# Reshaping a Minibinder for Leucine-Responsive Regulatory Protein

An arginine projects from a helix of the bacterial leucine-responsive regulatory protein, offering a binder both a charged tip and a long stem to lean on. Nearby on this target lie hydrophobic side chains and a strand bearing two threonines.

Target sequence: MRLLEDAGYIDRYVALLNAARIGLGFTVFVRVWLRGQDEDTTNHFIDSIKSLPEVLECHLMAGDCDFLLRVAVADLDAYRQFQIQHLNRIAGVQNTKTEIPMQRIKQTTQLPL

The starting design, a helical minibinder of 68 residues: SEEEELRYYELRFASYFFAALDNLLPESYLEEAIREFEKEAPHLPALAEAMARWKELAREDLEAKRRQ

Co-folded model of the target and the binder:
């Protein structure tokens, strides 16, 4: 372990929490289209997303939508409130598409070494 | 199980609910989806109740959105 840490192969140690047992067992993906591609609009969206603890991942996409979010909440009603209170209030957002997973088939942080 | 079947339909209906809020589908399509799901699963009264509640929430949310 120490040799791997010294070489920089180990980034950090974190606990893996059971999301369902802490009331965050519902996952939603959100596709986001912005009105413009200018730096001010993009940076405003990014800054807004970084401030939202419900958003576990935010990716700038290569095509179709501009951003893809992974959001963790307690249930559908919690996501509805999150959308109204936060997502719908971010200036520059033209459109969103909510993608609801029916089942999580696989999710891992384990790398294929 | 009946709980798994209920969840299956609730998630399917939720996709229509958020499509309406995202302006990807007309709001009237929720009533059509309710009719279709009630035909598919008439044995799930909890589903019919949930869909009615979600439809009313959609109406309220879209109305509030129009005021912004």
């Amino acid at each position: 372990m120490r040799l791997l840490e010294d070489a920089g192969y180990i980034d950090r140690y974190v606990a893996l929490l059971n999301a369902a047992r802490i009331g965050l067992g519902f996952t939603v993906f959100v596709r986001v289209w912005l009105r413009g591609q200018d730096e001010d609009t993009t940076n405003h969206f990014i800054d807004s997303i970084k401030s939202l603890p419900e958003v576990l991942e935010c990716h700038l996409m290569a095509g179709d939508c501009d951003f893809l979010l992974r959001v963790a909440v307690a249930d559908l009603d919690a996501y509805r409130q999150f959308q109204i209170q936060h997502l719908n209030r971010i200036a520059g957002v033209q459109n969103t598409k909510t993608e609801i997973p029916m089942q999580r088939i696989k999710q891992t942080t384990q790398l294929p070494l | 199980s009946e709980e798994e079947e209920l969840r299956y339909y609730e998630l399917r209906f939720a996709s229509y609910f958020f499509a309406a809020l995202d302006n990807l589908l007309p709001e009237s399509y929720l009533e059509e989806a309710i009719r279709e799901f009630e035909k598919e699963a008439p044995h799930l009264p909890a589903l019919a109740e949930a869909m009615a509640r979600w439809k009313e929430l959609a109406r309220e949310d879209l109305e509030a959105k129009r005021r912004q």

Each step made mutations in the parent, meaning the best design so far. Every structure and binding effect described here was predicted by computation, not measured.

## Step 1

The binder received phenylalanine in place of Leu11 and serine in place of Phe17, both in its first helix. Leu11 had rested against target Phe26 and Met102, and Phe17 against target Arg80.

The pair seemed to hurt predicted binding and was dropped. No reliable pose emerged, so crowding at position 11 and loss of the ring at 17 both remained possible causes.

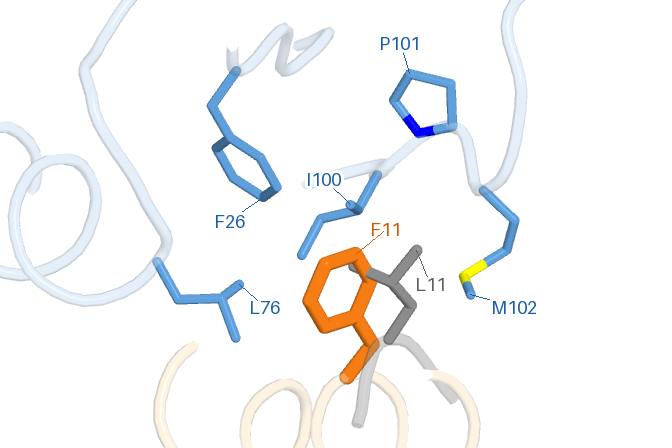
Phenylalanine (orange) in place of Leu11 (gray), with target residues including Phe26 and Met102 in blue. Here and below, any dashes link polar atoms that lie close in one sampled model; the text goes by what most predictions agree on, which may be fewer bonds.

## Step 2

Valine went in place of both Asp22 and Asp61. Asp22, in the first helix, had hydrogen-bonded to target Gln83, Thr96 and Thr98, while Asp61, in the third, had formed a salt bridge with target Arg80.

Predicted affinity fell far below the parent's, and the variant could not be placed with confidence. Valine's side chain can make neither interaction, which probably explained the loss.

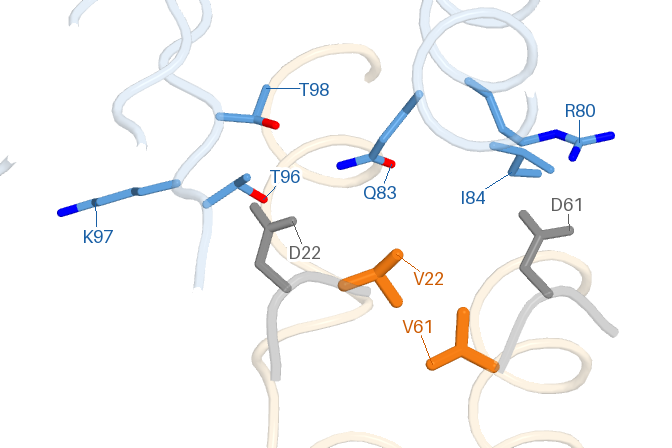
Valines in place of Asp22 and Asp61, overlaid on the parent's pose near target Arg80, Gln83, Thr96 and Thr98.

## Step 3

This step put glutamine in place of Asp22, the partner of the target's threonines, and lysine in place of Leu57, which lay against target Arg80 from the third helix.

There was reason to expect much weaker binding. No dependable pose was found, but glutamine removed a charge that may have strengthened the hydrogen bonds, and lysine may have repelled the arginine.

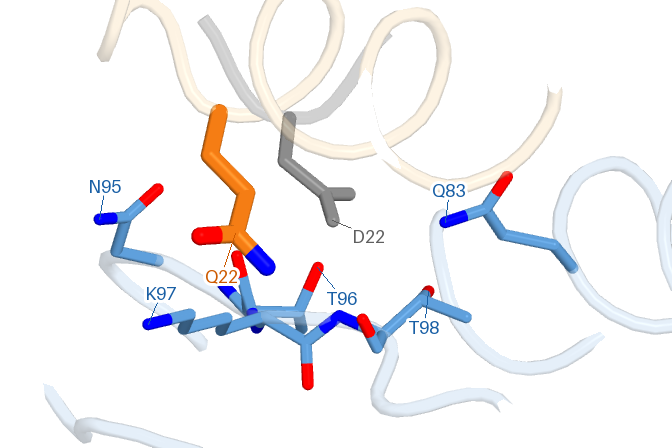
Glutamine in place of Asp22, overlaid on the parent's pose near target Gln83, Thr96 and Thr98.

## Step 4

The sole mutation was histidine in place of Phe18, whose ring reached from the first helix to target Tyr79, Arg80, Gln83, Thr98 and Ile100.

Given histidine, the design was predicted to bind far worse, and its position became uncertain. A smaller, more polar ring was presumably a poor filling for the space between the target's helix and strand.

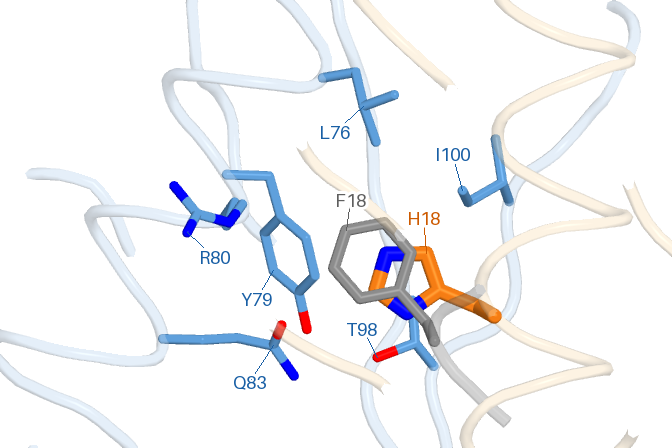
Histidine in place of Phe18, among target Tyr79, Arg80, Gln83, Thr98 and Ile100.

## Step 5

Next came tryptophan in place of Ser15 and proline in place of Leu57. The serine, in the first helix, had only grazed target Ile100, and the leucine had leaned on target Arg80.

Modelled binding stayed about level, and the parent was kept. Trp15 settled against Ile100, whereas Pro57 scarcely reached Arg80. Binder Arg7 and Glu10 gained contacts as Tyr8, Phe17 and Phe18 lost some, so the effects may have cancelled.

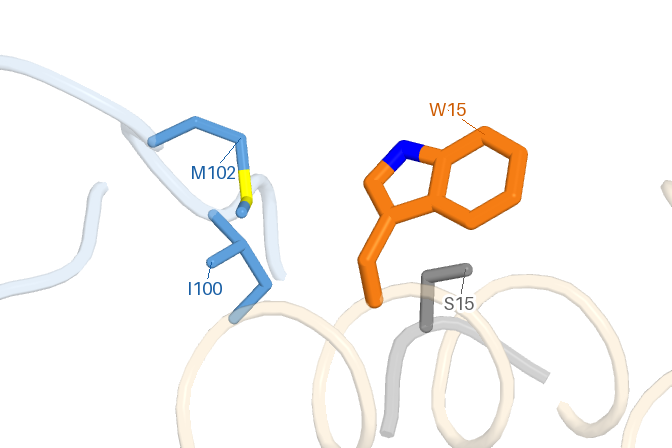
Tryptophan in place of Ser15, beside target Ile100 and Met102.

## Step 6

The third helix took glycine in place of Ala48 and phenylalanine in place of Ala50. Neither alanine had touched the target consistently.

The pair was expected to strengthen the complex, and this design became the parent. Phe50 reached target Leu76, binder Trp54 gained contact with target Arg80, and Gly48 stayed off the interface. Covering the leucine with a hydrophobic ring was a plausible benefit, although neither mutation was tested alone.

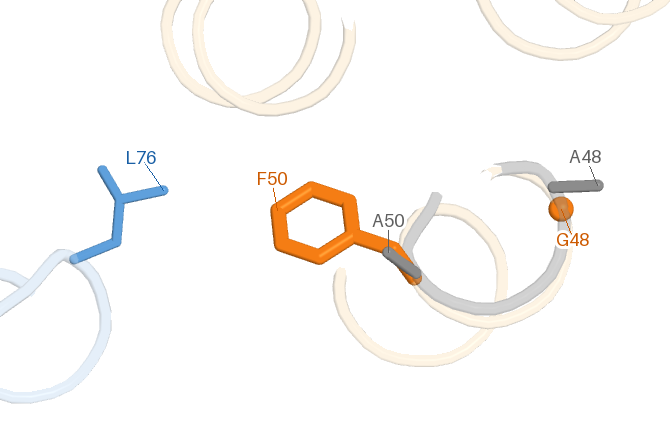
Phenylalanine in place of Ala50 and glycine in place of Ala48, with target Leu76.

## Step 7

Glutamate was tried in place of Asp61, the salt-bridge partner of target Arg80.

The mutation appeared to harm predicted binding. Glu61 paired with target Arg89 instead and lay against target Ile84, while binder Leu24 lost contact with target Lys97. The extra methylene apparently carried the charge to a less useful partner.

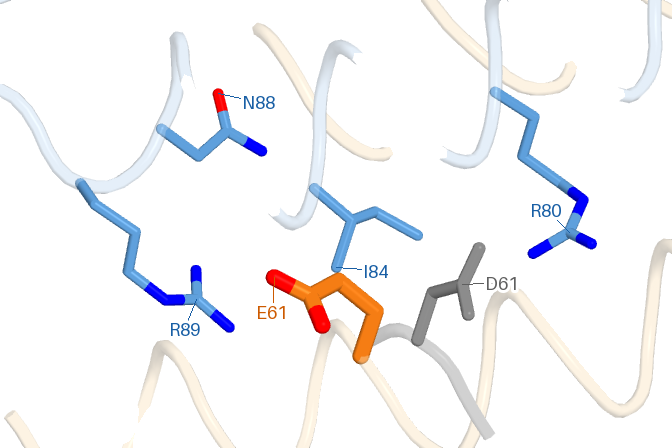
Glutamate in place of Asp61, with target Arg80, Ile84 and Arg89.

## Step 8

This variant carried aspartate in place of Phe17 and glycine in place of the terminal Gln68. The old residues had rested on target Arg80 and Arg89, respectively.

Computed affinity was greatly diminished, with no trustworthy pose. An acid near an arginine might look attractive, but it probably could not replace the broad face of a ring. Losing the glutamine may also have mattered.

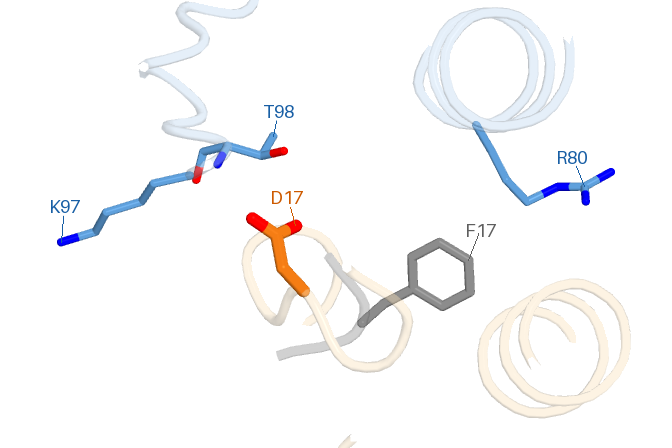
Aspartate in place of Phe17, overlaid on the parent's pose near target Arg80, Lys97 and Thr98.

## Step 9

Three mutations came together: glutamine in place of Ala14, phenylalanine in place of Trp54 and valine in place of Gln68. On the target, Ala14 had touched Leu76, Trp54 had covered Leu76, Asp77 and Arg80, and Gln68 had met Arg89.

The prediction pointed to much weaker binding and gave no convincing pose. Glutamine may have crowded Leu76, or the smaller ring may have left a gap, but the three effects could not be separated.

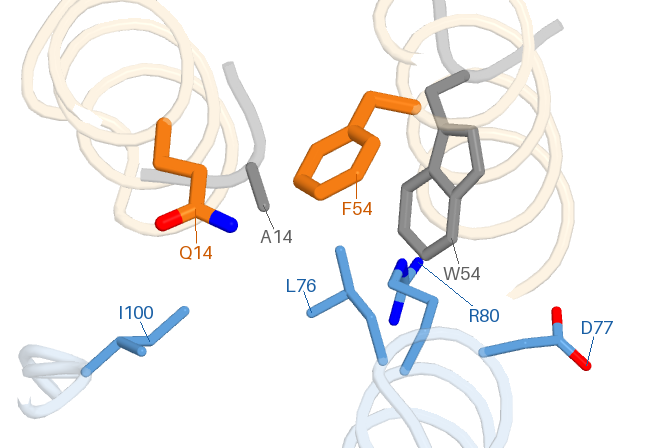
Phenylalanine in place of Trp54 and glutamine in place of Ala14, with target Leu76, Asp77 and Arg80.

## Step 10

Phenylalanine went in place of Glu10, which had brushed target Leu76, and tryptophan in place of Leu24, a loop residue beside target Lys97.

With these mutations, the design was predicted to bind about as well as the parent, which was retained. Phe10 hardly reached Leu76, and Trp24 found no lasting contact. Binder Arg7 and Lys65 gained contacts, but Phe50 left Leu76. The added rings evidently had little to cover.

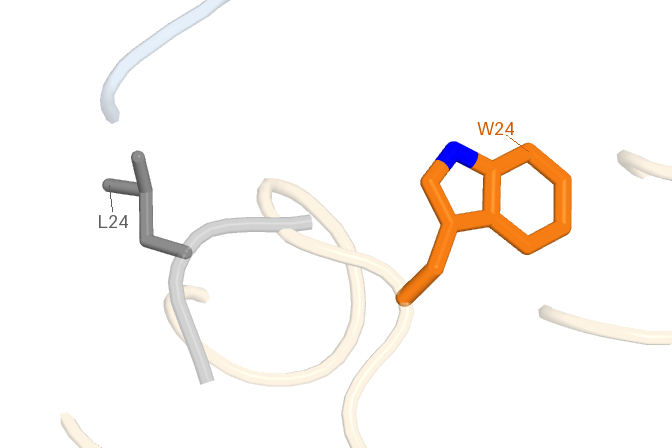
Tryptophan in place of Leu24, with the parent overlaid on the new pose and no target residue close enough to draw.

## Step 11

Isoleucine was put in place of both Leu11 and Asp61. Leu11 had nestled among target Phe26, Leu76 and Met102, and Asp61 had paired with target Arg80.

Predicted binding went down. Ile11 exchanged Phe26 for target Ile100, and Ile61 touched Arg80 without a salt bridge. Binder Phe17 also left Arg80, though Trp54 gained a hydrogen bond to target Asp77. The missing charge pair was one likely cost, consistent with step 7.

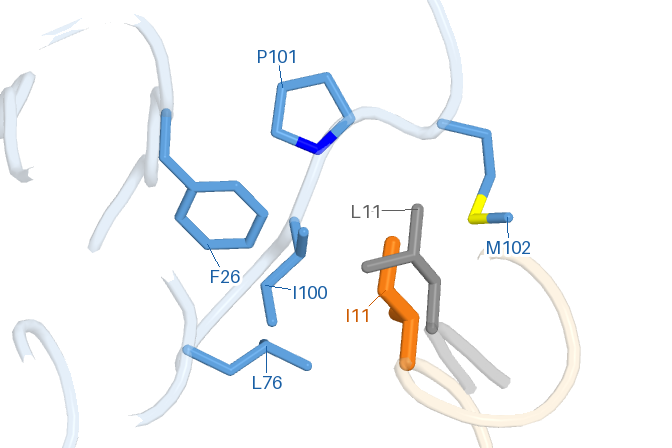
Isoleucine in place of Leu11, among target Phe26, Leu76, Ile100 and Met102.

## Step 12

The binder received glutamate in place of Asp22, which had hydrogen-bonded to target Gln83, Thr96 and Thr98, including the Thr98 backbone.

This mutation was expected to strengthen the complex and was carried forward. Glu22 kept those bonds and added packing against target Lys97 and Thr98, although binder Leu24 and Asp61 lost some packing. The longer acid seemingly fitted the strand more closely while preserving the charge.

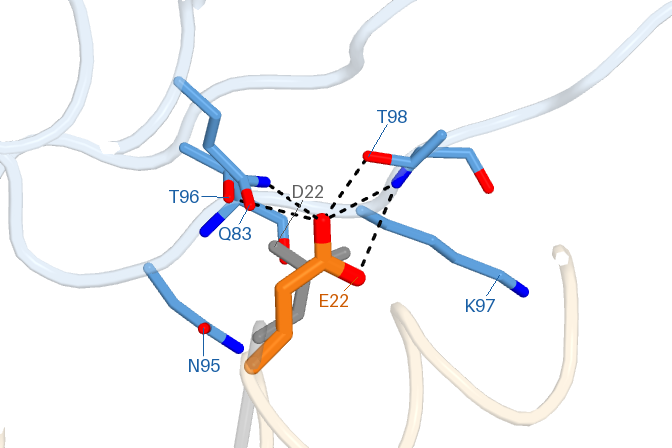
Glutamate in place of Asp22, with target Gln83, Thr96, Lys97 and Thr98.

## Step 13

Phenylalanine was tried in place of Ser15, at the edge of target Ile100.

The mutation seemed to hurt modelled binding. Phe15 lay on target Met102, while binder Tyr8, Leu11 and Phe17 lost contacts. Binder Glu10 gained a backbone hydrogen bond but approached the like-charged target Asp75. As with tryptophan earlier, a ring here may have shifted the first helix, this time without enough compensation.

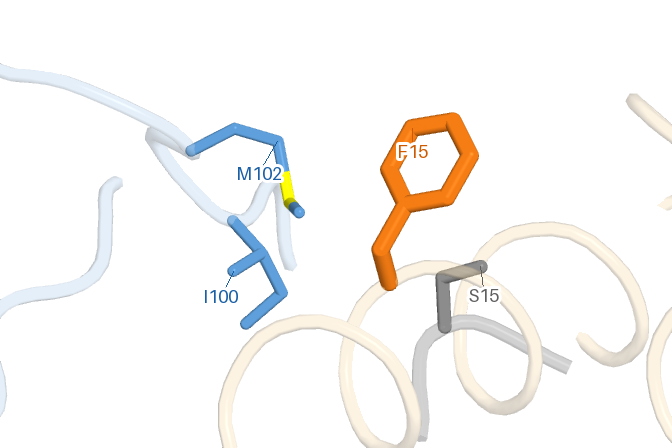
Phenylalanine in place of Ser15, beside target Ile100 and Met102.

## Step 14

This step combined lysine in place of Glu10, which had skimmed target Leu76, with tyrosine in place of Phe17, which had rested on target Arg80.

Predicted affinity improved, making this the new parent. Tyr17 kept the packing and added a hydrogen bond to Arg80, while Lys10 remained peripheral. Binder Arg7 bonded to the backbone of target Met102, and binder Arg53 formed a salt bridge with target Asp77. Both the new hydroxyl and the charge reversal near the target's acids could have contributed.

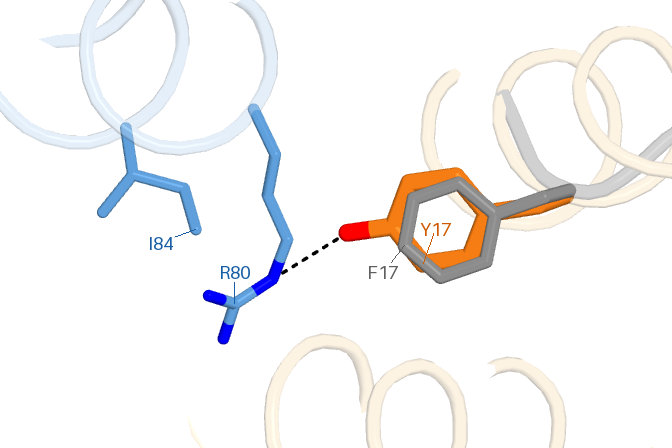
Tyrosine in place of Phe17, with target Arg80 and Ile84.

## Step 15

Aspartate returned in place of Glu22, alongside alanine in place of Leu57. Glu22 had linked target Gln83 with the strand's threonines, and Leu57 had flanked target Arg80.

There were grounds to expect far weaker binding. Asp22 held the threonines but lost Gln83, Ala57 hardly met Arg80, and binder Tyr17 lost its hydrogen bond. Shortening both side chains probably loosened neighboring parts of the interface at once.

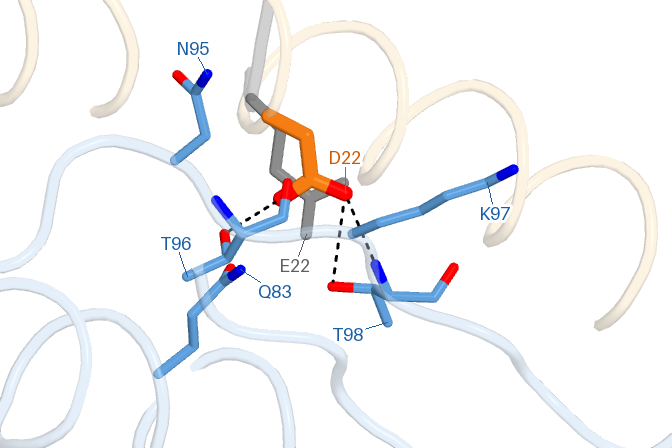
Aspartate in place of Glu22, with target Gln83, Thr96, Lys97 and Thr98.

## Step 16

The mutations were histidine in place of Arg12, valine in place of Leu21 and isoleucine in place of Lys65. In the parent, Leu21 had grazed target Gln83, and the other two had no persistent contact.

Given all three, the design was predicted to bind better and became the parent. His12 lay against target Met102, and binder Leu24 regained target Lys97. Val21 still only grazed Gln83, and Ile65 stayed clear. The new packing may have helped, but no single mutation could be credited.

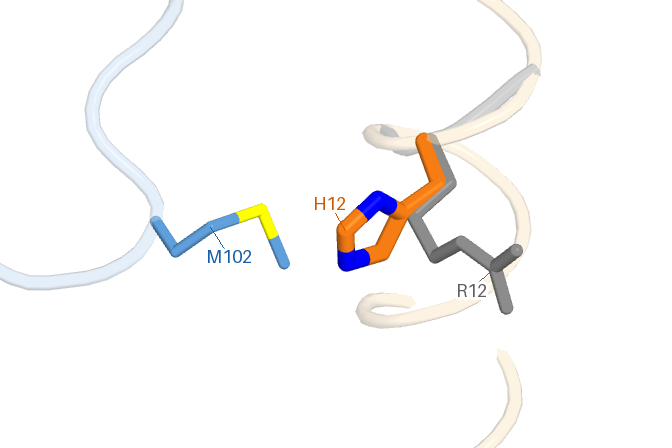
Histidine in place of Arg12, beside target Met102.

## Step 17

Tyrosine went in place of His12, which had touched target Met102, and glutamate in place of Leu57, which had touched target Arg80.

Computed binding dropped sharply. Tyr12 kept its contact, and Glu57 formed a salt bridge with Arg80 but sat close to target Asp77. Binder Tyr17 lost its hydrogen bond and Leu24 and Phe50 their packing, despite new contacts from Trp54 and Asp61. Repulsion between the acids, together with those losses, may have outweighed the bridge.

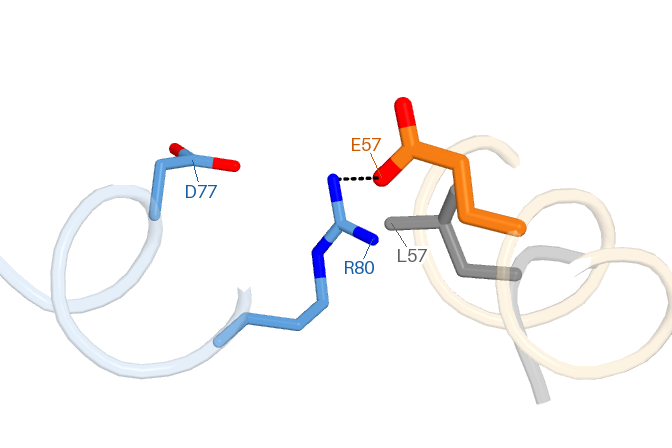
Glutamate in place of Leu57, with target Asp77 and Arg80.

## The resulting design

The best design came from step 16 and was predicted to bind far better than the start, with a confidently modelled interface. It carried Lys10, His12, Tyr17, Val21, Glu22, Gly48, Phe50 and Ile65.

Final sequence: SEEEELRYYKLHFASYYFAAVENLLPESYLEEAIREFEKEAPHLPALGEFMARWKELAREDLEAIRRQ

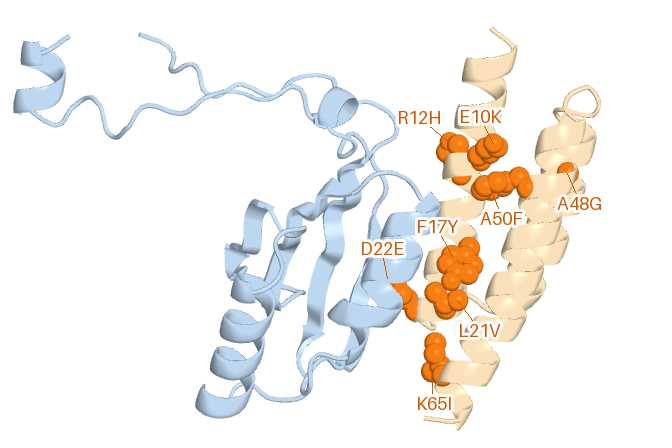
The final complex, with the target pale blue, the binder pale orange and side chains that differ from the start as orange spheres.

## What this target wants

The predictions favored surrounding target Arg80 with an aromatic ring at binder position 17, tryptophan at 54, leucine at 57 and a short acid at 61. They also favored phenylalanine at 18, between the target's helix and strand, and glutamate at 22, reaching target Gln83, Thr96 and Thr98. In the best model, binder Leu11, Ala14, Phe50 and Trp54 covered target Leu76, while Tyr8, Leu11 and His12 gathered around target Met102.

Single mutations argued against histidine at 18, phenylalanine at 15 and glutamate at 61. Combined mutations suggested, less directly, that a binder should avoid losing the acid at 22 or the ring at 17, or placing either charge at 57, where target Asp77 and Arg80 lie side by side.